# Designing a minibinder against lysine N-acyltransferase MbtK

The target is lysine N-acyltransferase MbtK from Actinomycetes.

Target sequence: MTSTGITLEPLDVEAHVGRLHAWVTHPGSVYWEMPEASVEEVAQEYTQMRDNPHHHAWLGRVDGEPAFLAETYDPAHSLLAGTPELREGDLGMHVLVAPTDQPVPGFTRRVFRAVMEHCFADPAVRRVVVDPDVRNDKIKVLNAQAGFEVERAITLPAKTAALSFCTREAFLASPLVRPEEGA

Starting binder sequence: MEITKEQREIFEEDLEKVVKAYKEAEGDVDISTEEGKEKILKMARKILTRDGYQLFKVLIKQL

Backbone model:
Amino acid sequence: MTSTGITLEPLDVEAHVGRLHAWVTHPGSVYWEMPEASVEEVAQEYTQMRDNPHHHAWLGRVDGEPAFLAETYDPAHSLLAGTPELREGDLGMHVLVAPTDQPVPGFTRRVFRAVMEHCFADPAVRRVVVDPDVRNDKIKVLNAQAGFEVERAITLPAKTAALSFCTREAFLASPLVRPEEGA
Amino acid sequence: MEITKEQREIFEEDLEKVVKAYKEAEGDVDISTEEGKEKILKMARKILTRDGYQLFKVLIKQL
């Protein structure tokens, strides 16, 4: 069980700020919520995250080339704090795949699988938590394929989010890990 | 919008941080006024994370 050719490394903000700015302000990245960010605002965001022990940003590489950004965080130290469904062992996750005019079939599924494997590499992680905008129909399909189940809608300052959880067991049994068996 | 105790605590910590940053850069500000809140909101956009700013924007209007 490996996502061959895909790696995640701690984000070096200074090395990648220009690339990140291009990614987060791209029209296809509307649900990342930084469409009008300046380069300086992008640098500030990820520098603060680097300095926060409860949030981590990761640069993803496919065959050595930067291709996605992942964020992992403790949901008890985030906008989700106080949500009654949270449990010990929950890890929040966001992923942004670099926008492209030349999509490769299955690329986003490979990346998402690698990010989930990264989250579950820590044995203390029992569930991954996501809170996508309820209007984001594409991510709902991908989340279901990874083994996420929607708990409920919650209201956050900038969105109504589909609070969703995925256990390690649900991920390993999911179509994302076993793509021909569930079809 | 219903704000959790934990979200309010995040805002209160951020408000202290933002007001301090504003005073160091621009001088005194009176956050009891609408003009003061707007000045503080602009500073918040510069120094908070995107999630922190969105929460701040909601809660500063409730002061």

All structures here are computer models, and every binding outcome is a prediction drawn from them rather than a measurement.

## Asp14→Gln

Following Asp14→Gln, predicted binding is essentially unaltered. Position 14, in the binder's first helix, has no steady target contact as either residue, so its charge seems to matter little. The template, meaning the best design so far and the parent of each mutant, remains the starting sequence.

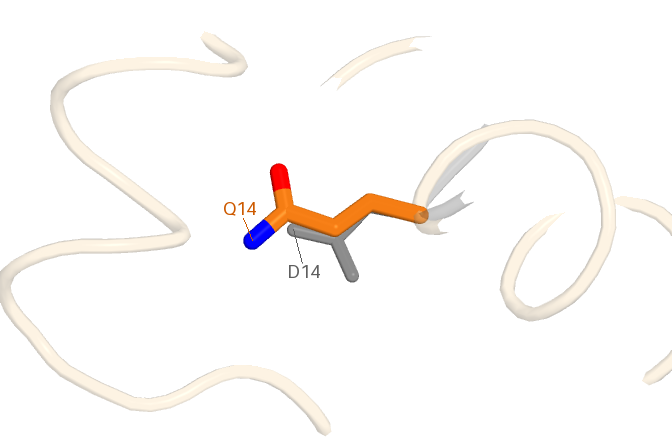
Asp14→Gln, with no target residue near enough to draw; close-ups show the old side chain in gray, the new in orange and target residues in blue. Dashes in these pictures mark polar contacts in a single prediction; the discussion ignores those that don't recur across predictions.

## Arg50→Val/Leu55→Tyr

Arg50→Val/Leu55→Tyr appears to hurt modeled binding severely and is discarded. Both positions lie in the third helix. Arg50 forms salt bridges with target Glu45 and Glu71, hydrogen-bonds to the Trp32 backbone and packs against Trp32 and Met34, while Leu55 rests on target Leu79 and Pro157. The mutant cannot be placed reliably on the target. Valine lacks arginine's reach and charge, a likely cause, although the tyrosine may contribute.

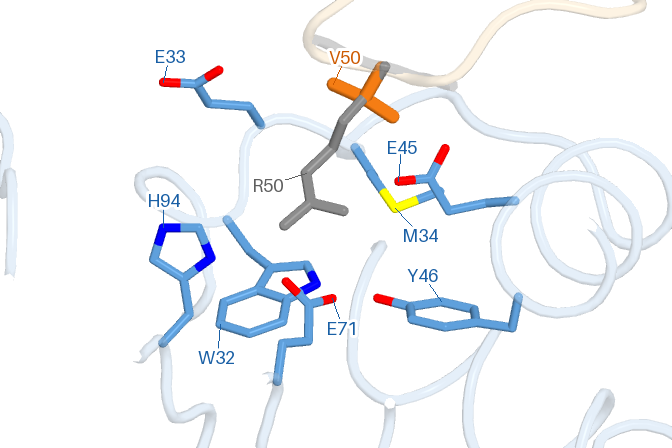
Arg50→Val, overlaid on the earlier design's pose, with target residues including Trp32, Met34, Glu45 and Glu71.

## Glu6→Leu

Glu6→Leu, compared with the template, is predicted to reduce affinity. Glu6, in the first helix, lies against target loop residues Ala81 and Gly82, whereas the mutant has no dependable binding pose. This loop may suit a polar neighbor better than a hydrophobic one. Glu6 stays.

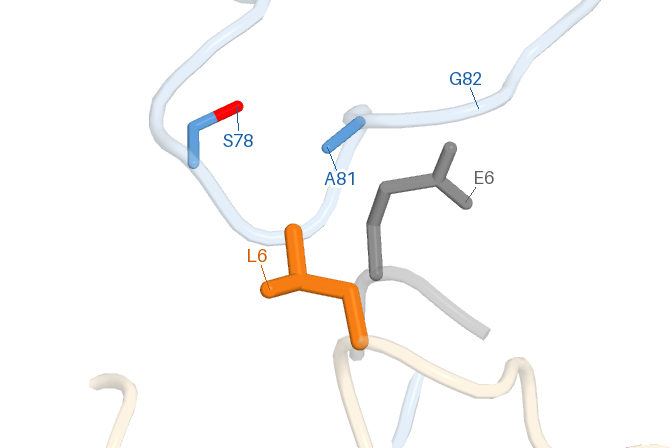
Glu6→Leu beside target Ser78, Ala81 and Gly82.

## Lys17→Arg

When Lys17→Arg is modeled, the stability of the complex is about the same. Lys17, in the first helix, has no lasting target contact, while arginine reaches target Gln48 with a hydrogen bond. Such a bond may only replace one to water. The template keeps lysine.

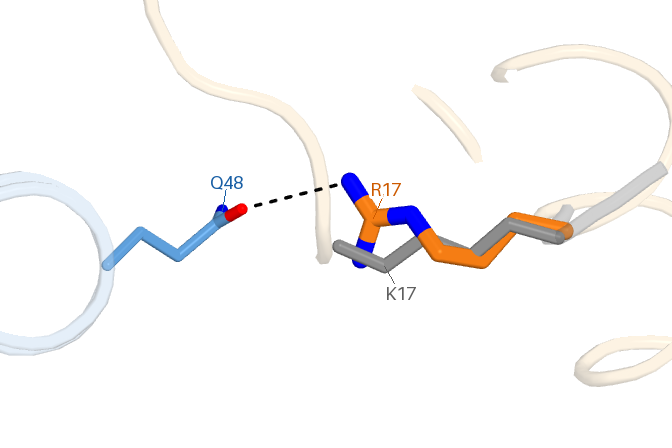
Lys17→Arg with target Gln48.

## Arg50→Met/Asp51→Pro

Following Arg50→Met/Asp51→Pro, the complex shows greatly impaired predicted binding. No convincing pose emerges, and the pair is dropped. Methionine is long but cannot reproduce Arg50's salt bridges. Proline replaces an aspartate that touches target Leu79, and also constrains the backbone early in the third helix. Either change could be responsible.

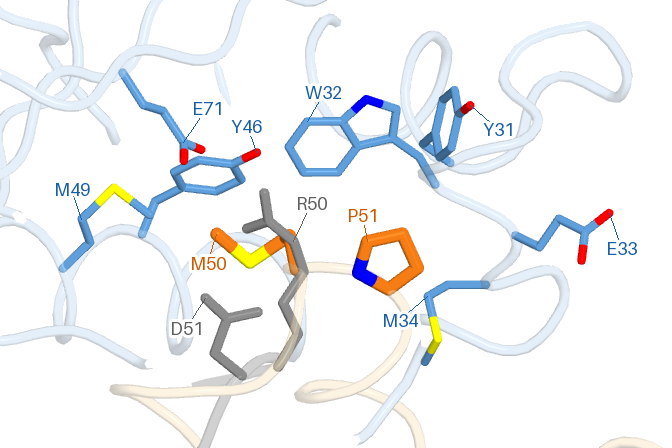
Arg50→Met/Asp51→Pro with target residues including Trp32, Glu33, Met34 and Glu71.

## Gln7→Glu/Val58→Phe

With Gln7→Glu/Val58→Phe, computed binding is sharply reduced. In the template, first-helix Gln7 hydrogen-bonds to the backbone of target Leu79, and third-helix Val58 sits against target Pro157. Glutamate loses the amide's hydrogen-bond donor, and phenylalanine may be too bulky. The mutant's placement is too uncertain to test either idea, and neither change is kept.

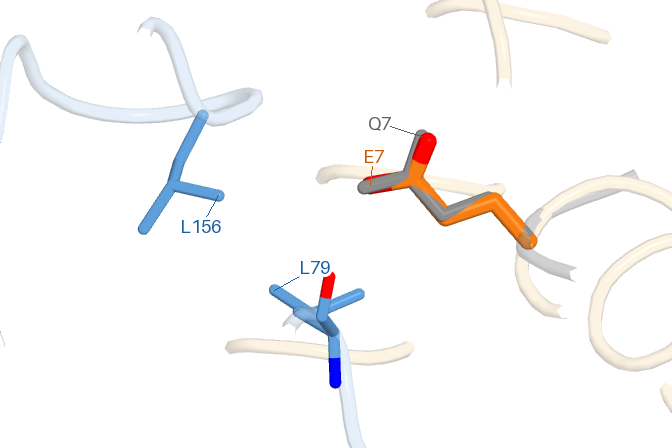
Gln7→Glu, overlaid on the earlier design's pose, with target Leu79 and Leu156.

## Gln54→Leu/Gln62→Glu

Gln54→Leu/Gln62→Glu seems to weaken predicted binding and is set aside. Within the third helix, Gln54 touches target Ala158, while Gln62 has no regular partner. The mutant lacks a reliable pose. Losing a polar group at the interface is one possible cause, and adding negative charge is another.

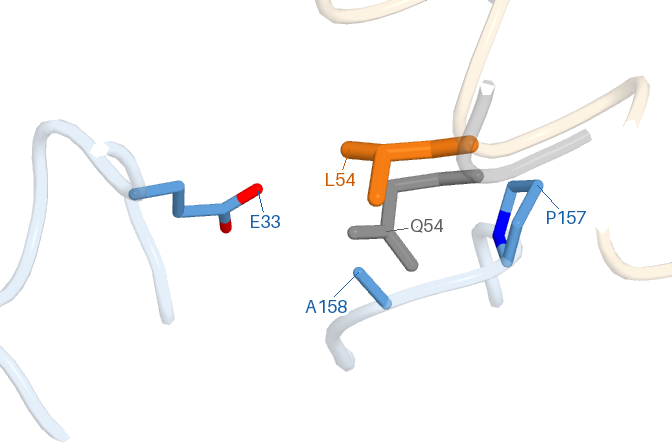
Gln54→Leu with target Glu33, Pro157 and Ala158.

## Leu55→Trp

Leu55→Trp is expected to lower affinity relative to the template. Tryptophan retains leucine's packing against target Leu79 and Pro157 and adds a hydrogen bond to the Leu79 backbone. Other contacts shift: binder Met1 leaves target Thr155, and binder Thr49 leaves target Gln48. The large ring may force a less favorable fit despite its extra bond. Leu55 stays.

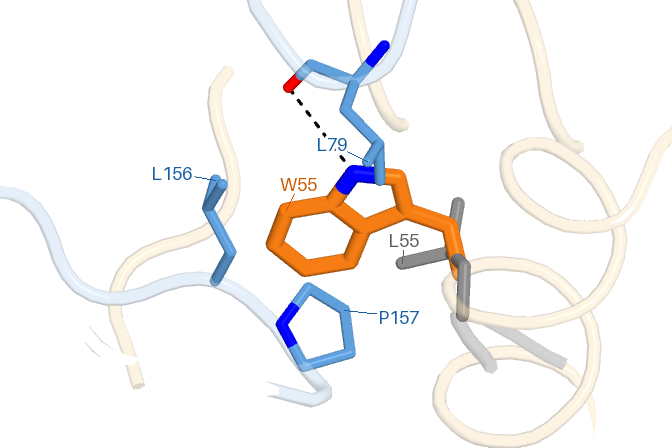
Leu55→Trp among target Leu79, Leu156 and Pro157.

## Glu6→Ile/Thr49→Ile

When Glu6→Ile/Thr49→Ile is modeled, the complex is destabilized. Glu6 normally meets target Ala81 and Gly82, and Thr49, in the loop before the third helix, meets target Gln48. With both polar residues made hydrophobic, the pose becomes uncertain. This echoes Glu6→Leu, although position 49 may share the blame. Neither change is retained.

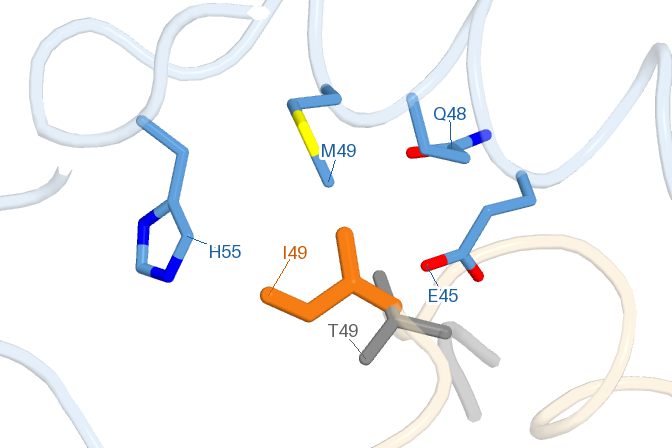
Thr49→Ile with target Glu45, Gln48, Met49 and His55.

## Leu55→Ala

Following Leu55→Ala, the complex shows roughly unchanged predicted binding. Alanine still touches target Leu79 and Pro157. Binder Ile10 gains packing against Leu79, while binder Thr4 loses its hydrogen bond to the target Ala81 backbone, among other shifts. Position 55 apparently tolerates shrinking better than enlargement. The template is unchanged.

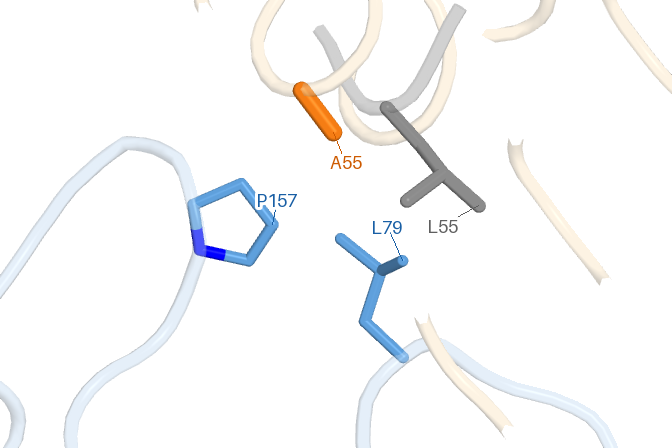
Leu55→Ala with target Leu79 and Pro157.

## Asp51→Lys

After Asp51→Lys, predicted binding is enhanced. Asp51 holds a negative charge close to target Glu33. Lysine turns that repulsion into a salt bridge and preserves the packing against target Leu79, which plausibly outweighs its own unfavorable approach to target Lys159. Binder Lys17 also gains a hydrogen bond to target Gln48. This mutant becomes the template.

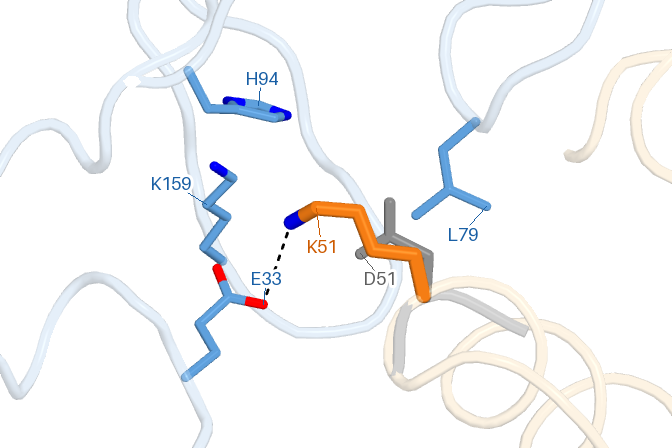
Asp51→Lys with target Glu33, Leu79, His94 and Lys159.

## Arg45→Lys

Arg45→Lys appears to help modeled binding and is carried forward. Arg45, in the second helix, forms a salt bridge with target Glu41, whereas lysine has no persistent contact. Binder Arg50 also loses its bridge to target Glu71, while the backbone of binder Lys46 gains a hydrogen bond to target Gln44. The helix may settle more comfortably, but the contacts do not clearly explain the gain.

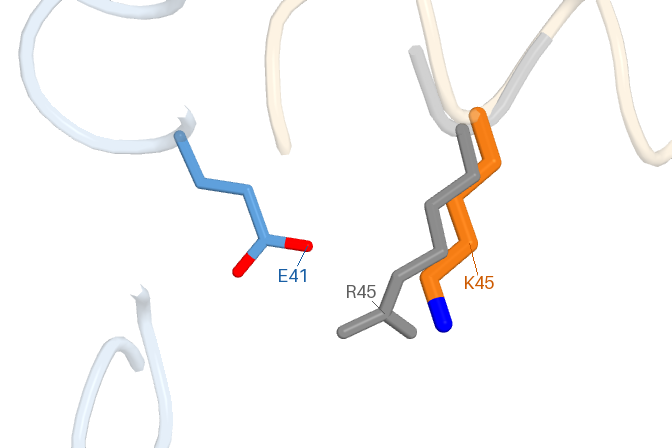
Arg45→Lys with target Glu41.

## Ile47→Val/Leu59→Ile

Ile47→Val/Leu59→Ile, compared with the template, is predicted to enhance affinity. In the second helix, Ile47 hydrogen-bonds through its backbone to target Gln44, while valine only grazes Gln44 and Gln48. Position 59, in the third helix, has no steady target contact before or after. Binder Val58 regains packing against target Pro157, but Lys51 loses its salt bridge to target Glu33. Subtle repacking may be at work, and neither change can be credited alone. Both enter the template.

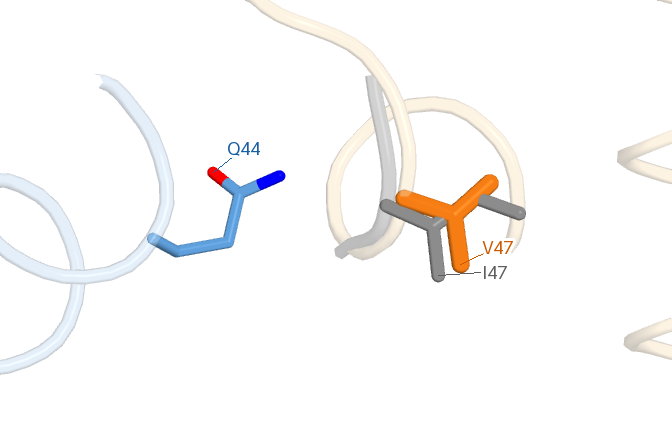
Ile47→Val with target Gln44.

## Tyr22→Leu

When Tyr22→Leu is modeled, the complex is largely unaffected. Neither side chain at this first-helix position engages the target consistently, so the aromatic ring seems dispensable for binding. The template keeps Tyr22.

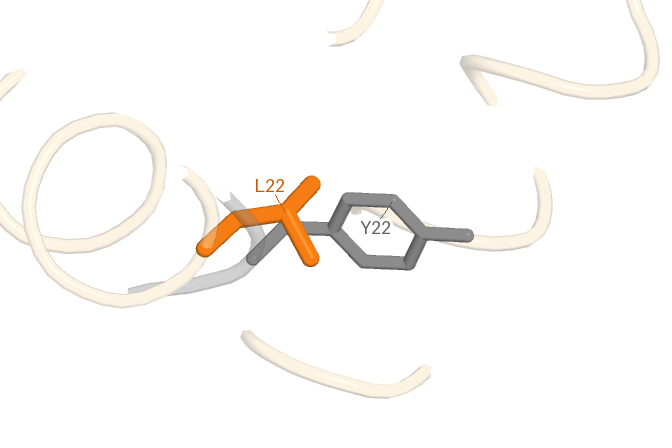
Tyr22→Leu, with no target residue close enough to draw.

## Lys51→Asp

Following the reversion Lys51→Asp, the complex shows impaired predicted binding. Both residues pack against target Leu79, but aspartate again brings negative charge near target Glu33. Binder Gln54 also loses a hydrogen bond to Glu33 and its packing against target Pro157. Since the template's lysine no longer bridges to Glu33, much of its value probably lies in avoiding repulsion. Lys51 stays.

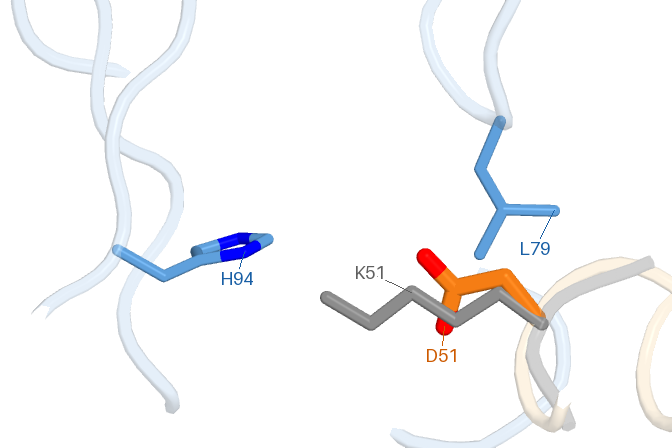
Lys51→Asp with target Leu79 and His94.

## Asp14→Gln on the current template

With Asp14→Gln in this background, computed binding is again essentially unaltered. Neither residue holds a target contact, so the intervening changes seem to have given this position no new role. Asp14 is retained.

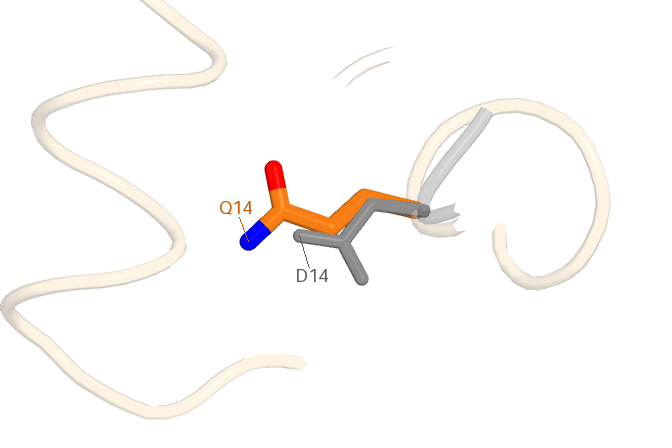
Asp14→Gln, with no target residue within drawing range.

## Glu6→Asn/Lys45→Ala

Glu6→Asn/Lys45→Ala seems to hurt predicted binding and is not adopted. Asparagine keeps the packing against target Ala81 and Gly82, and alanine, like lysine, only brushes target Gln44, so the contacts leave the loss unexplained. If position 6 is responsible, polarity alone is insufficient there, and glutamate's charge or helix-forming tendency may matter.

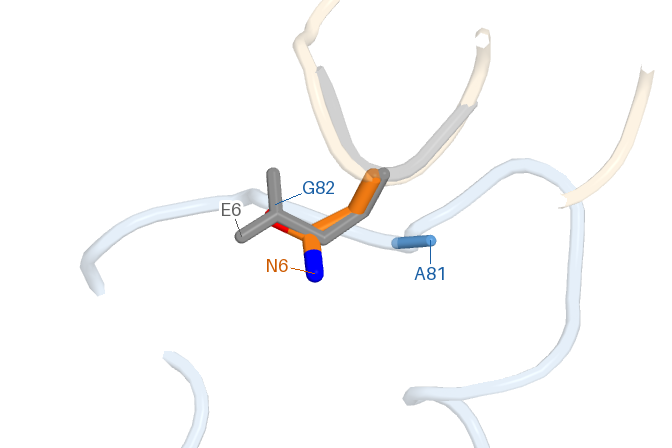
Glu6→Asn beside target Ala81 and Gly82.

## The final design

The best design carries Arg45→Lys/Ile47→Val/Asp51→Lys/Leu59→Ile. Its interface is modeled with confidence, and it is predicted to bind far better than the starting binder.

Final binder sequence: MEITKEQREIFEEDLEKVVKAYKEAEGDVDISTEEGKEKILKMAKKVLTRKGYQLFKVIIKQL

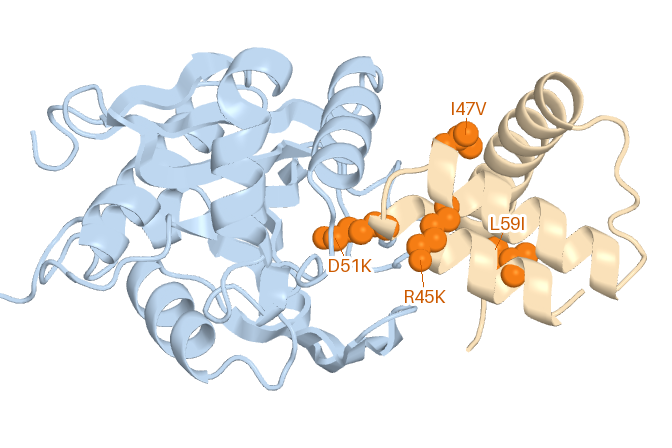
The final complex, with the target in pale blue, the binder in pale orange and side chains that differ from the start as orange spheres.

## What the target wants from a binder

The predictions favor a long, positively charged side chain at binder position 50, where arginine pairs with target Glu45 and lies against Trp32 and Met34. Both mutants lacking it fare far worse, although each carries a second change. Position 51 has the most direct evidence: lysine is preferred to aspartate near target Glu33 in both directions of exchange.

Target Leu79 and Pro157 form a hydrophobic patch, suited in the models to modest nonpolar side chains such as leucine or alanine at binder position 55 and valine at 58. Binder Gln54 adds a hydrogen bond to target Glu33, and Met1 packs against target residues 155 to 157. Along the target loop from Leu79 to Gly82, the models favor keeping binder Thr4, Glu6 and Gln7. Near target Gln44 and Gln48, the binder relies on backbone hydrogen bonds, Lys17 and Thr49, with lysine preferred to arginine at 45 and Val47 favored together with Ile59.

The predictions argue against negative charge at 51, tryptophan at 55, hydrophobic replacements for Glu6 and giving up Arg50. They also caution that an added hydrogen bond need not improve a design.